Scientist: The surface this binder covers is mostly a loop rich in tryptophan, flanked by an exposed strand and part of a helix. The target is a CAP domain-containing protein from Rhodobacterales, and the binder is a 75-residue minibinder. The two sequences come first.

Target: MLRVLTAGIAVALCLSGCGGSSVQRVPGAPHLRASDLDEVQMNMLESVNDMRRLAGVAPVALSPELSRAAAAQAADISAQKRAWAWGSDWSSPYARIARAGYPGQLVAELYSQSFDTELETLTAWLQDEAWAESIRDPAATDLGFAFHQDASGMIWWVLTLGSRGGAAQ

Starting binder: EELEEAIRERVSGGRKILERNPDDPEALFRLGQALEYLDGKPVNPSDFRRGKVSPELRERLERAARILEEREARR

Co-folded model of the target and the binder:
Amino acid sequence: MLRVLTAGIAVALCLSGCGGSSVQRVPGAPHLRASDLDEVQMNMLESVNDMRRLAGVAPVALSPELSRAAAAQAADISAQKRAWAWGSDWSSPYARIARAGYPGQLVAELYSQSFDTELETLTAWLQDEAWAESIRDPAATDLGFAFHQDASGMIWWVLTLGSRGGAAQ
Amino acid sequence: EELEEAIRERVSGGRKILERNPDDPEALFRLGQALEYLDGKPVNPSDFRRGKVSPELRERLERAARILEEREARR
């Protein structure tokens, strides 16, 4: 992070001494992303389940399979520079969750770019009625969530909801 | 241009699947991508679950697919 952009660098003065509020929100800044991923997934899961509880529907469980599909798509739409449902290999979200080994049916896939946190992203998704309805869909039993940060610092987010009930058949 | 053509190809494949499997959710979702492209609003895959597609939604999906085909024919 240190001397990335400014020629004038005065210096790496704060490198070791300024630990107090050291987390920076600068895109592309090095941060504790591995530990952030687990916390990010749990924060999203808890927020979604809070909304589901308020709506009177059952909570969803975090699914490794759906999270793996979401991670692949987040990296893919980042490489495509396009937030949409299709992979660069023309895969649909249906094909992607099947490929990841998810045994149930797709309920929804939500995606976006920008935003620095999972909670900002959720707030933005809730502005769309169809996506907000998907988050509260009683058929959903499982959630996957992931992000990918590209070299520019842009963060690409994907959330996938699935149902092991089979009722959509 | 490239996006619209890509969606048209997905929709064409979906329509072929629907000839043999009229309620296939992924094929209906492909037509939903035409609707999303033209309307600018995301479609919800759960709306394409078996038994959930109303005649009104099916007509909207088919109309969106026809609109994309007609745009290609005019070029």

Scientist: How does this starting design, the first baseline, sit on that surface?

Colleague: Its first two helices cover the tryptophan loop. Binder Leu3, Ala6, Ile7 and Arg10 meet target Trp84, Trp86 or Trp90, and binder Phe29 lies against target Ala85, Trp86, Pro93 and Tyr94. The loop after helix 2 reaches the strand and the target helix. All of this, poses and verdicts on binding alike, is inferred from computed structures; nothing has been measured.

Scientist: Trial 1 pairs p.Arg30Lys in helix 2 with p.Pro45Val in the loop. What happens?

Colleague: The pair is predicted to be damaging, so the baseline stays. Arg30 lies against target Trp86, and Pro45 against Leu106 and Ala108 on the strand. With both replaced, the model no longer settles on a placement, so the contacts can't say which replacement matters.

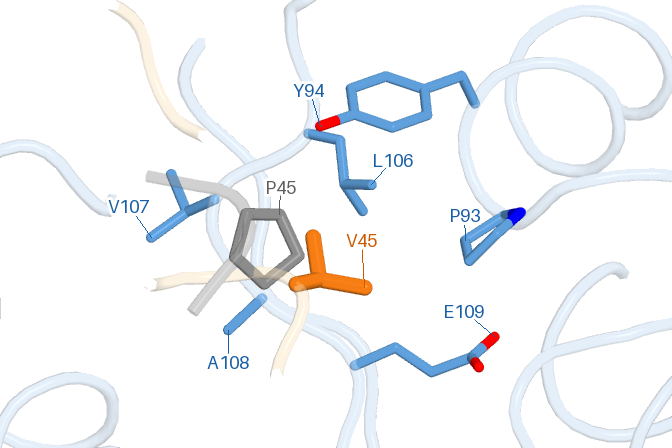
p.Pro45Val, with the old side chain in gray, the new one in orange and target residues in blue, including Leu106 and Ala108. Here and below, any dashes link polar atoms that lie close in one sampled model; only those that persist from model to model count as bonds in the text.

Scientist: Trial 2 combines p.Glu26Leu and p.Pro45Trp.

Colleague: Together they are predicted to be severely damaging. Glu26, in helix 2, hydrogen-bonds target Ser92 and touches Tyr94; leucine cannot make that bond. Tryptophan is also far bulkier than the proline facing the strand, which may be the problem. Again no reliable placement emerges, and the baseline is unchanged.

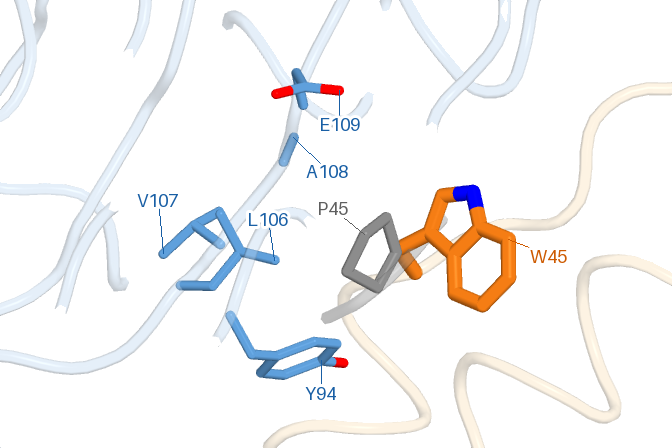
p.Pro45Trp laid onto the earlier design's pose, near target Leu106, Val107 and Ala108.

Scientist: Trial 3 makes p.Phe29Leu and p.Arg49Met.

Colleague: Damaging, by prediction. Phe29 is the helix 2 ring set among target Ala85, Trp86, Pro93 and Tyr94, while Arg49, in the loop, forms a salt bridge with target Asp137. The pair removes an aromatic ring and a positive charge, a likely cost, though the new pose is too uncertain to apportion it. The baseline stands.

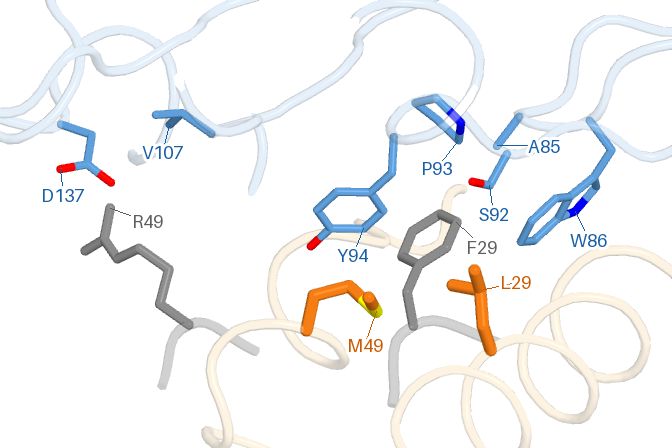
p.Phe29Leu and p.Arg49Met, with target Trp86, Tyr94 and Asp137 among the residues drawn.

Scientist: Trial 4 keeps a ring at that position with p.Phe29Tyr, alongside p.Ala6Val in helix 1.

Colleague: This pair is predicted to be severely damaging, and it is dropped. Ala6 touches target Trp84 and Trp90. Tyrosine keeps the aromatic ring but adds a polar hydroxyl, which may suit the nonpolar surroundings of Phe29 poorly. The placement is lost here too, so that remains a guess.

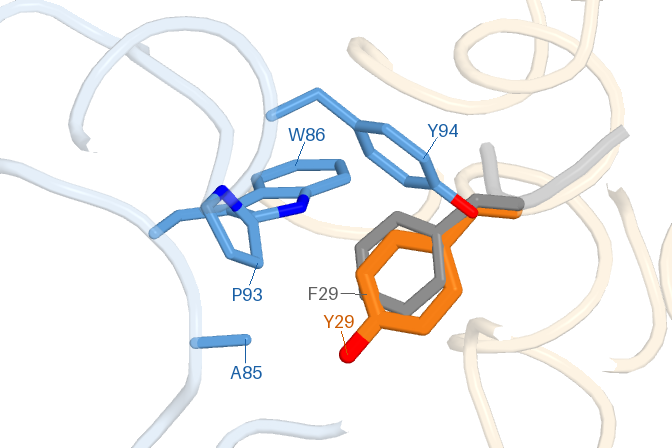
p.Phe29Tyr beside target Ala85, Trp86, Pro93 and Tyr94.

Scientist: Trial 5 returns to p.Pro45Val, now with its neighbor p.Asn44His.

Colleague: That pair is predicted to be strongly advantageous and becomes the new baseline. Asn44 hydrogen-bonds target Ser134; His44 instead hydrogen-bonds Asp128 and lies against Ala130 and Trp131. Val45 keeps the contacts proline had with Leu106 and Ala108. Histidine's ring probably offers Trp131 more surface than asparagine does. The whole pose also shifts: Glu36 gains Trp84, while Glu26 loses its hydrogen bond to Ser92. The credit therefore belongs to the pair.

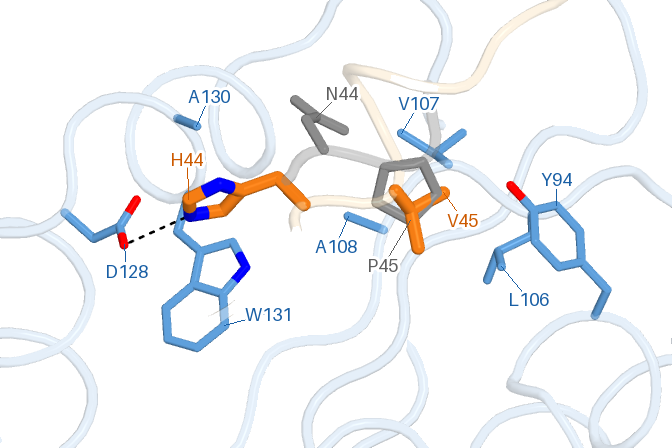
p.Pro45Val and p.Asn44His, with target Leu106, Ala108, Asp128 and Trp131 among the residues drawn.

Scientist: On that baseline, trial 6 tries p.Phe29His and p.Glu36Lys, both in helix 2.

Colleague: Severely damaging, the predictions say, so neither is kept. Glu36 touches target Trp84 and hydrogen-bonds Tyr111. Lysine reverses its charge, and histidine is a smaller, more polar ring than phenylalanine; either change could hurt. No dependable pose survives to separate them.

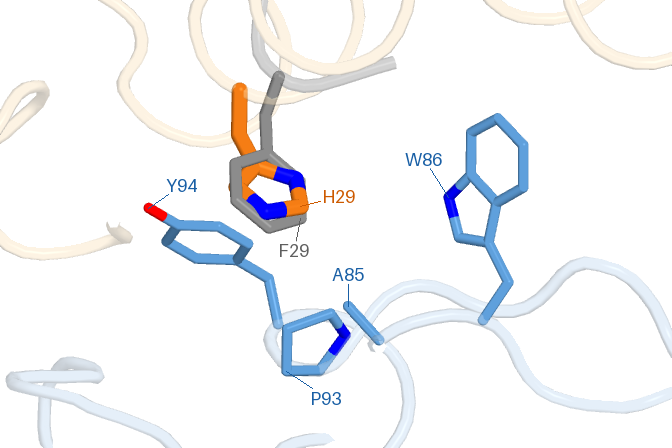
p.Phe29His beside target Ala85, Trp86, Pro93 and Tyr94.

Scientist: Trial 7 joins p.Ala6Leu to p.Ser46Ile.

Colleague: The two are predicted to be damaging, and the baseline holds. Leu6 still meets target Trp90, as Ala6 does. In the loop, Ser46 only grazes Val107, Ala130 and Ser134, whereas Ile46 presses against Glu133. A greasy side chain beside a charged one is a plausible mismatch.

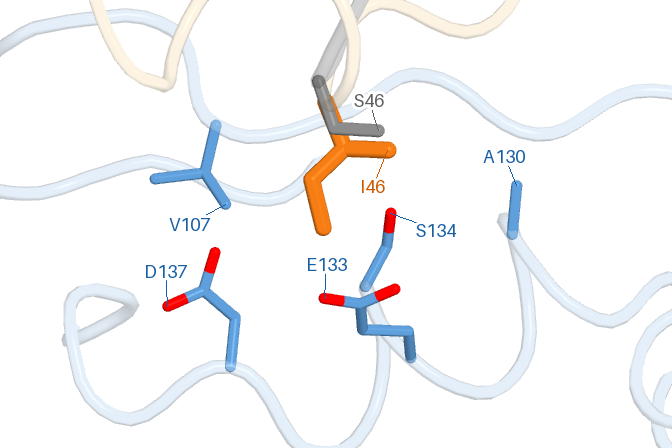
p.Ser46Ile, with target Val107, Glu133 and Ser134 among the residues drawn.

Scientist: And trial 8, where p.Ser46Ile comes with p.Val45Ala?

Colleague: Also predicted to be damaging. Ala45 keeps target Leu106 but loses Ala108, as expected of a shorter side chain. Ile46 lies against Glu133 and Ser134. Val45 and Ser46 stay in the baseline.

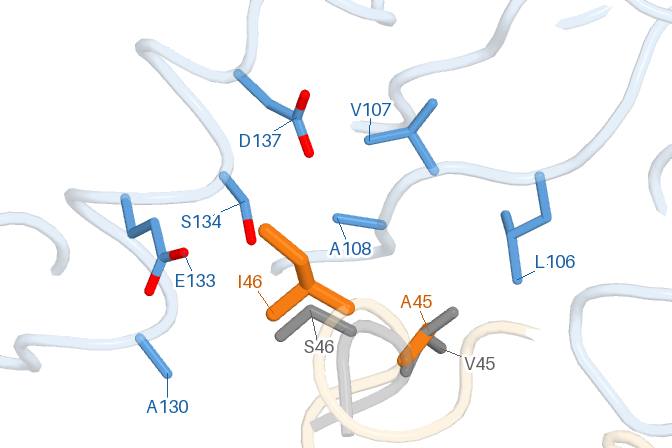
p.Val45Ala and p.Ser46Ile, with target Leu106, Ala108 and Glu133 among the residues drawn.

Scientist: Trial 9 takes p.Glu36Asn and p.His44Thr together.

Colleague: The prediction is severely damaging, and the baseline is untouched. Threonine has no ring to set against target Trp131, and asparagine lacks the charge of Glu36. Either loss may contribute, but the model finds no trustworthy placement to judge from.

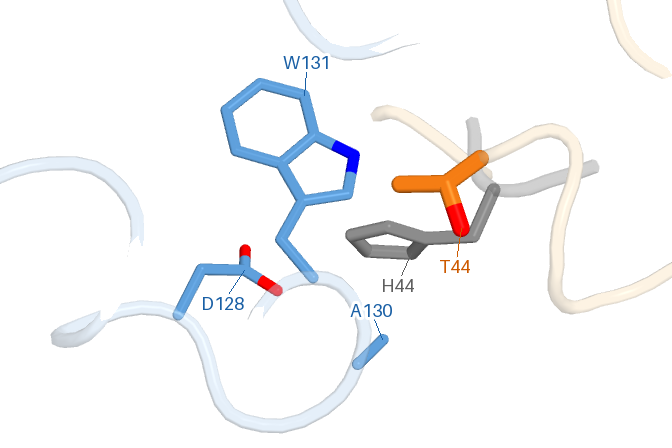
p.His44Thr beside target Asp128, Ala130 and Trp131.

Scientist: Trial 10 revisits p.Glu26Leu, this time with p.Arg49Trp.

Colleague: This one is predicted to be tolerated, with no real change, so the baseline remains as it is. Leu26 still rests on target Tyr94. Trp49 gives up the salt bridge with Asp137 but lies against Val107 and Ala139, so new nonpolar contact may offset the lost charge pairing.

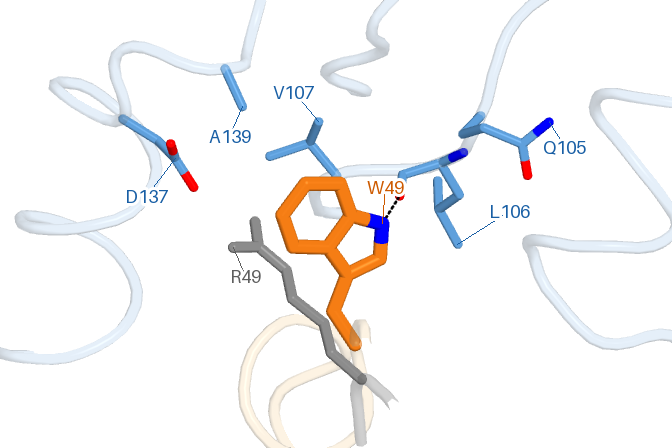
p.Arg49Trp, with target Val107, Asp137 and Ala139 among the residues drawn.

Scientist: Trial 11 puts p.Glu26Val and p.Glu36Ile into helix 2.

Colleague: Severely damaging, as predicted, and rejected. Isoleucine cannot hydrogen-bond target Tyr111 as Glu36 does, a likely part of the cost. The pose becomes unreliable, so valine's share is unknown.

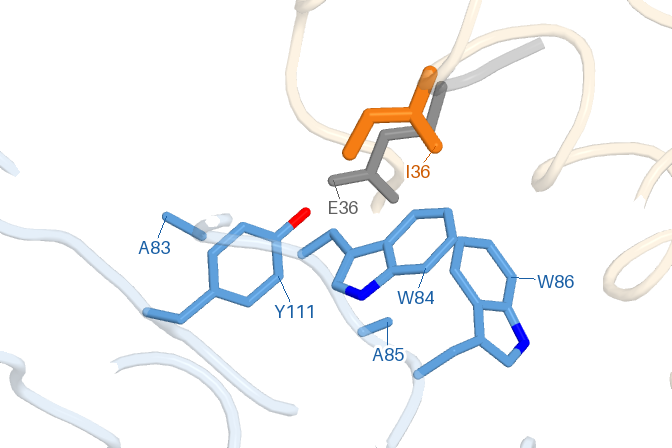
p.Glu36Ile, with target Trp84, Ala85 and Tyr111 among the residues drawn.

Scientist: Trial 12 brings back p.Arg30Lys, paired with p.Gln33Met.

Colleague: The pair is predicted to be advantageous, and both replacements enter the baseline. Residue 30 has no steady target contact before or after. Gln33 touches only target Trp86, while Met33 reaches Trp84, Trp86 and Trp90. A nonpolar side chain probably suits that cluster better than an amide, even though Arg10 loses its hydrogen bond to the backbone of Trp90.

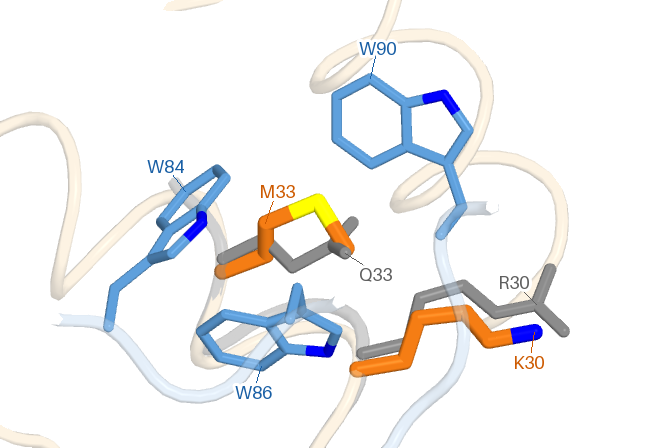
p.Gln33Met and p.Arg30Lys, with target Trp84, Trp86 and Trp90.

Scientist: Trial 13 asks about p.Arg10Val in helix 1 and p.Pro42Ile in the loop.

Colleague: They are predicted to be tolerated, which isn't enough to displace the baseline. Val10 touches target Trp86 as well as Trp90, and Ile42 stays on Trp131, as proline does. Ile7, however, loses both Trp84 and Trp90 while other residues gain contacts, so gains and losses may roughly cancel.

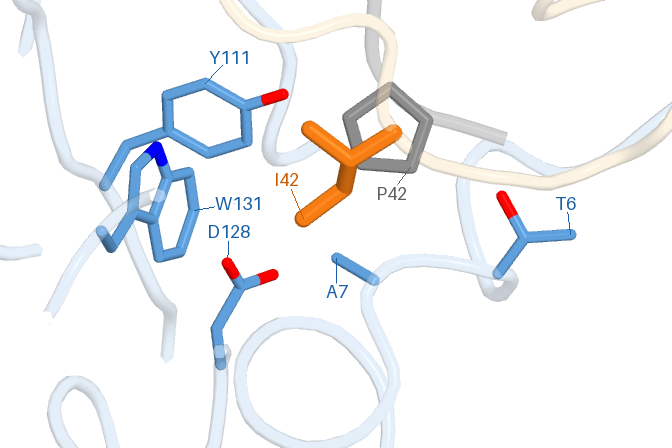
p.Pro42Ile, with target Tyr111, Asp128 and Trp131 among the residues drawn.

Scientist: Trial 14 is p.Ile7Leu with p.Glu26Thr.

Colleague: Damaging, according to the predictions, so Ile7 and Glu26 remain. Leu7 keeps target Trp84 and Trp90, but Thr26 loses Tyr94, perhaps because it is shorter than glutamate. Phe29 also lets go of Ala85, and Met33 of Trp84.

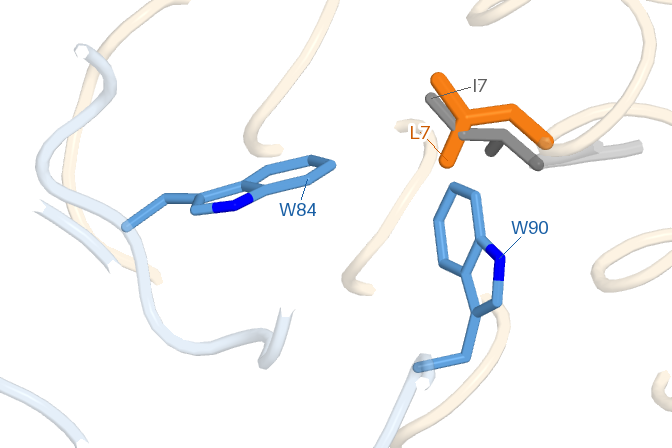
p.Ile7Leu beside target Trp84 and Trp90.

Scientist: Trial 15 uses p.Ala6Arg and p.Val45Met.

Colleague: The pair is predicted to be severely damaging and goes no further. The contacts don't explain why: Arg6 still meets target Trp90, and Met45 keeps Leu106 and Ala108 while adding Tyr94.

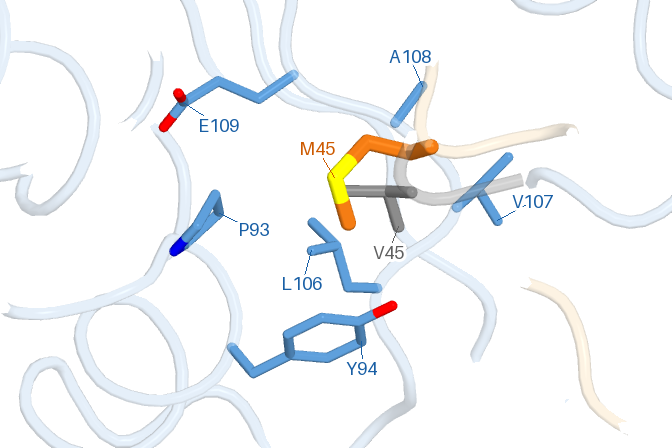
p.Val45Met, with target Tyr94, Leu106 and Ala108 among the residues drawn.

Scientist: Trial 16 trims two side chains, p.Leu3Ala and p.Met33Ala.

Colleague: That is predicted to be damaging, and the baseline persists. Ala3 loses target Trp84 and Trp90, and Ala33 keeps only Trp86. Less nonpolar surface against the tryptophans is the likely cost, and the hydrogen bond Arg10 regains to the backbone of Trp90 doesn't make up for it.

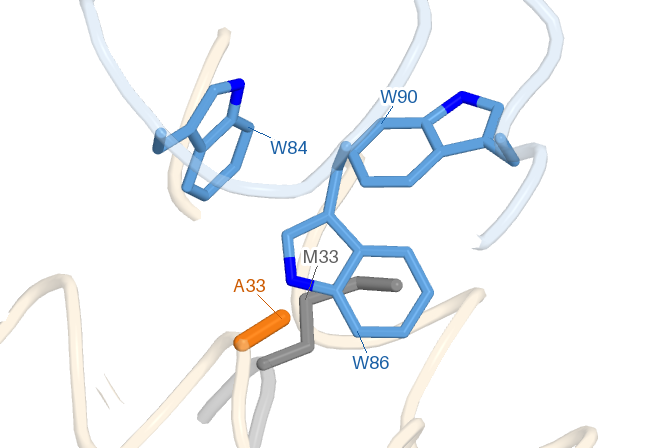
p.Met33Ala beside target Trp84, Trp86 and Trp90.

Scientist: Trial 17 has p.Ile7Leu again, with p.Phe29Met.

Colleague: Severely damaging, by prediction, and not adopted. Met29 holds target Trp86, Pro93 and Tyr94 but loses Ala85; Leu7 keeps Trp90 but not Trp84. Losing the aromatic ring may matter, though the pair shares the blame.

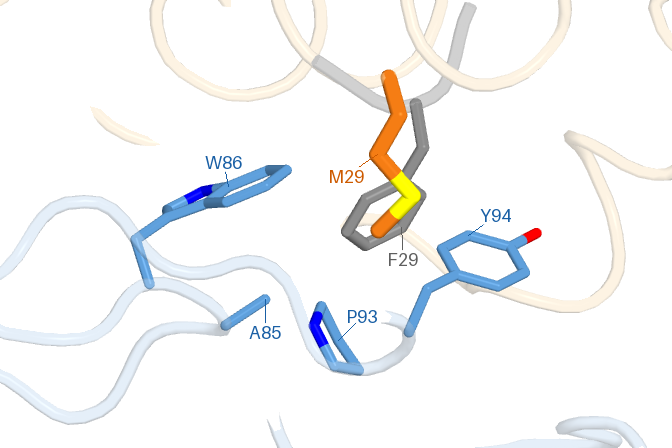
p.Phe29Met beside target Ala85, Trp86, Pro93 and Tyr94.

Scientist: Trial 18 places p.Ala6Gly and p.Gly13Arg in helix 1.

Colleague: These are predicted to be advantageous, and they are carried forward. The contacts give no reason: Gly6 has only a faint touch on target Trp90, and residue 13 has no steady contact either way.

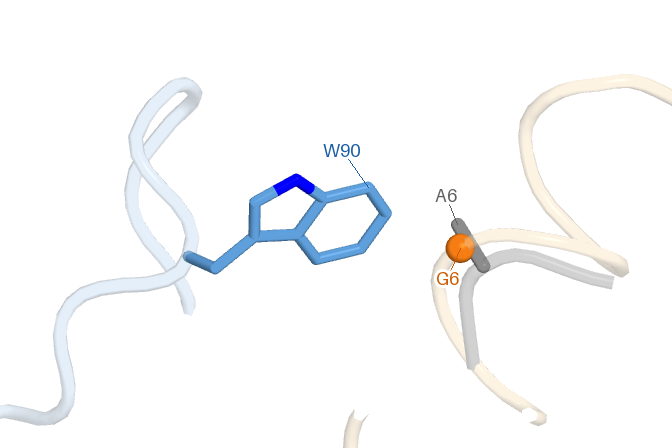
p.Ala6Gly beside target Trp90.

Scientist: So which design stands at the end?

Colleague: The one from trial 18 is the overall best, predicted to be strongly advantageous over the start. It carries Gly6, Arg13, Lys30, Met33, His44 and Val45.

Final binder: EELEEGIRERVSRGRKILERNPDDPEALFKLGMALEYLDGKPVHVSDFRRGKVSPELRERLERAARILEEREARR

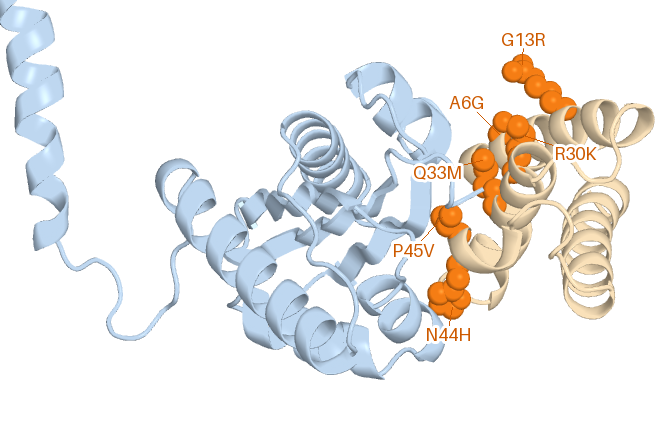
The whole final complex, with the target in pale blue, the binder in pale orange and the side chains that differ from the start as orange spheres.

Scientist: What does this target want from a binder?

Colleague: Above all, the predictions favor nonpolar cover for the tryptophan loop: Leu3, Ile7 and Met33 against Trp84 and Trp90, with Met33 also on Trp86. Phe29 looks like the anchor. Leucine, tyrosine, histidine and methionine there all sit in damaging pairs, and each gives up either the aromatic ring or its nonpolar character. Glu36 is best kept, since lysine, asparagine and isoleucine all appear in severely damaging pairs.

In the loop, the favored combination is His44 near Asp128 and Trp131 with Val45 on the strand. Valine also appears in a damaging pair, so it isn't a sure gain by itself; alanine, methionine and tryptophan at 45 appear only in damaging ones. Ser46 is better left alone than made isoleucine.

Other positions seem more forgiving. Valine at 10, isoleucine at 42 and tryptophan at 49 are tolerated in their pairs, so the Arg49 salt bridge may be useful rather than essential. Position 26 is less clear, because leucine is tolerated in one pair and severely damaging in another. At position 6, small residues fare best, while valine, leucine and arginine all fall in damaging pairs. Every trial changes two residues at once, so each of these lessons is a lean, not a proof.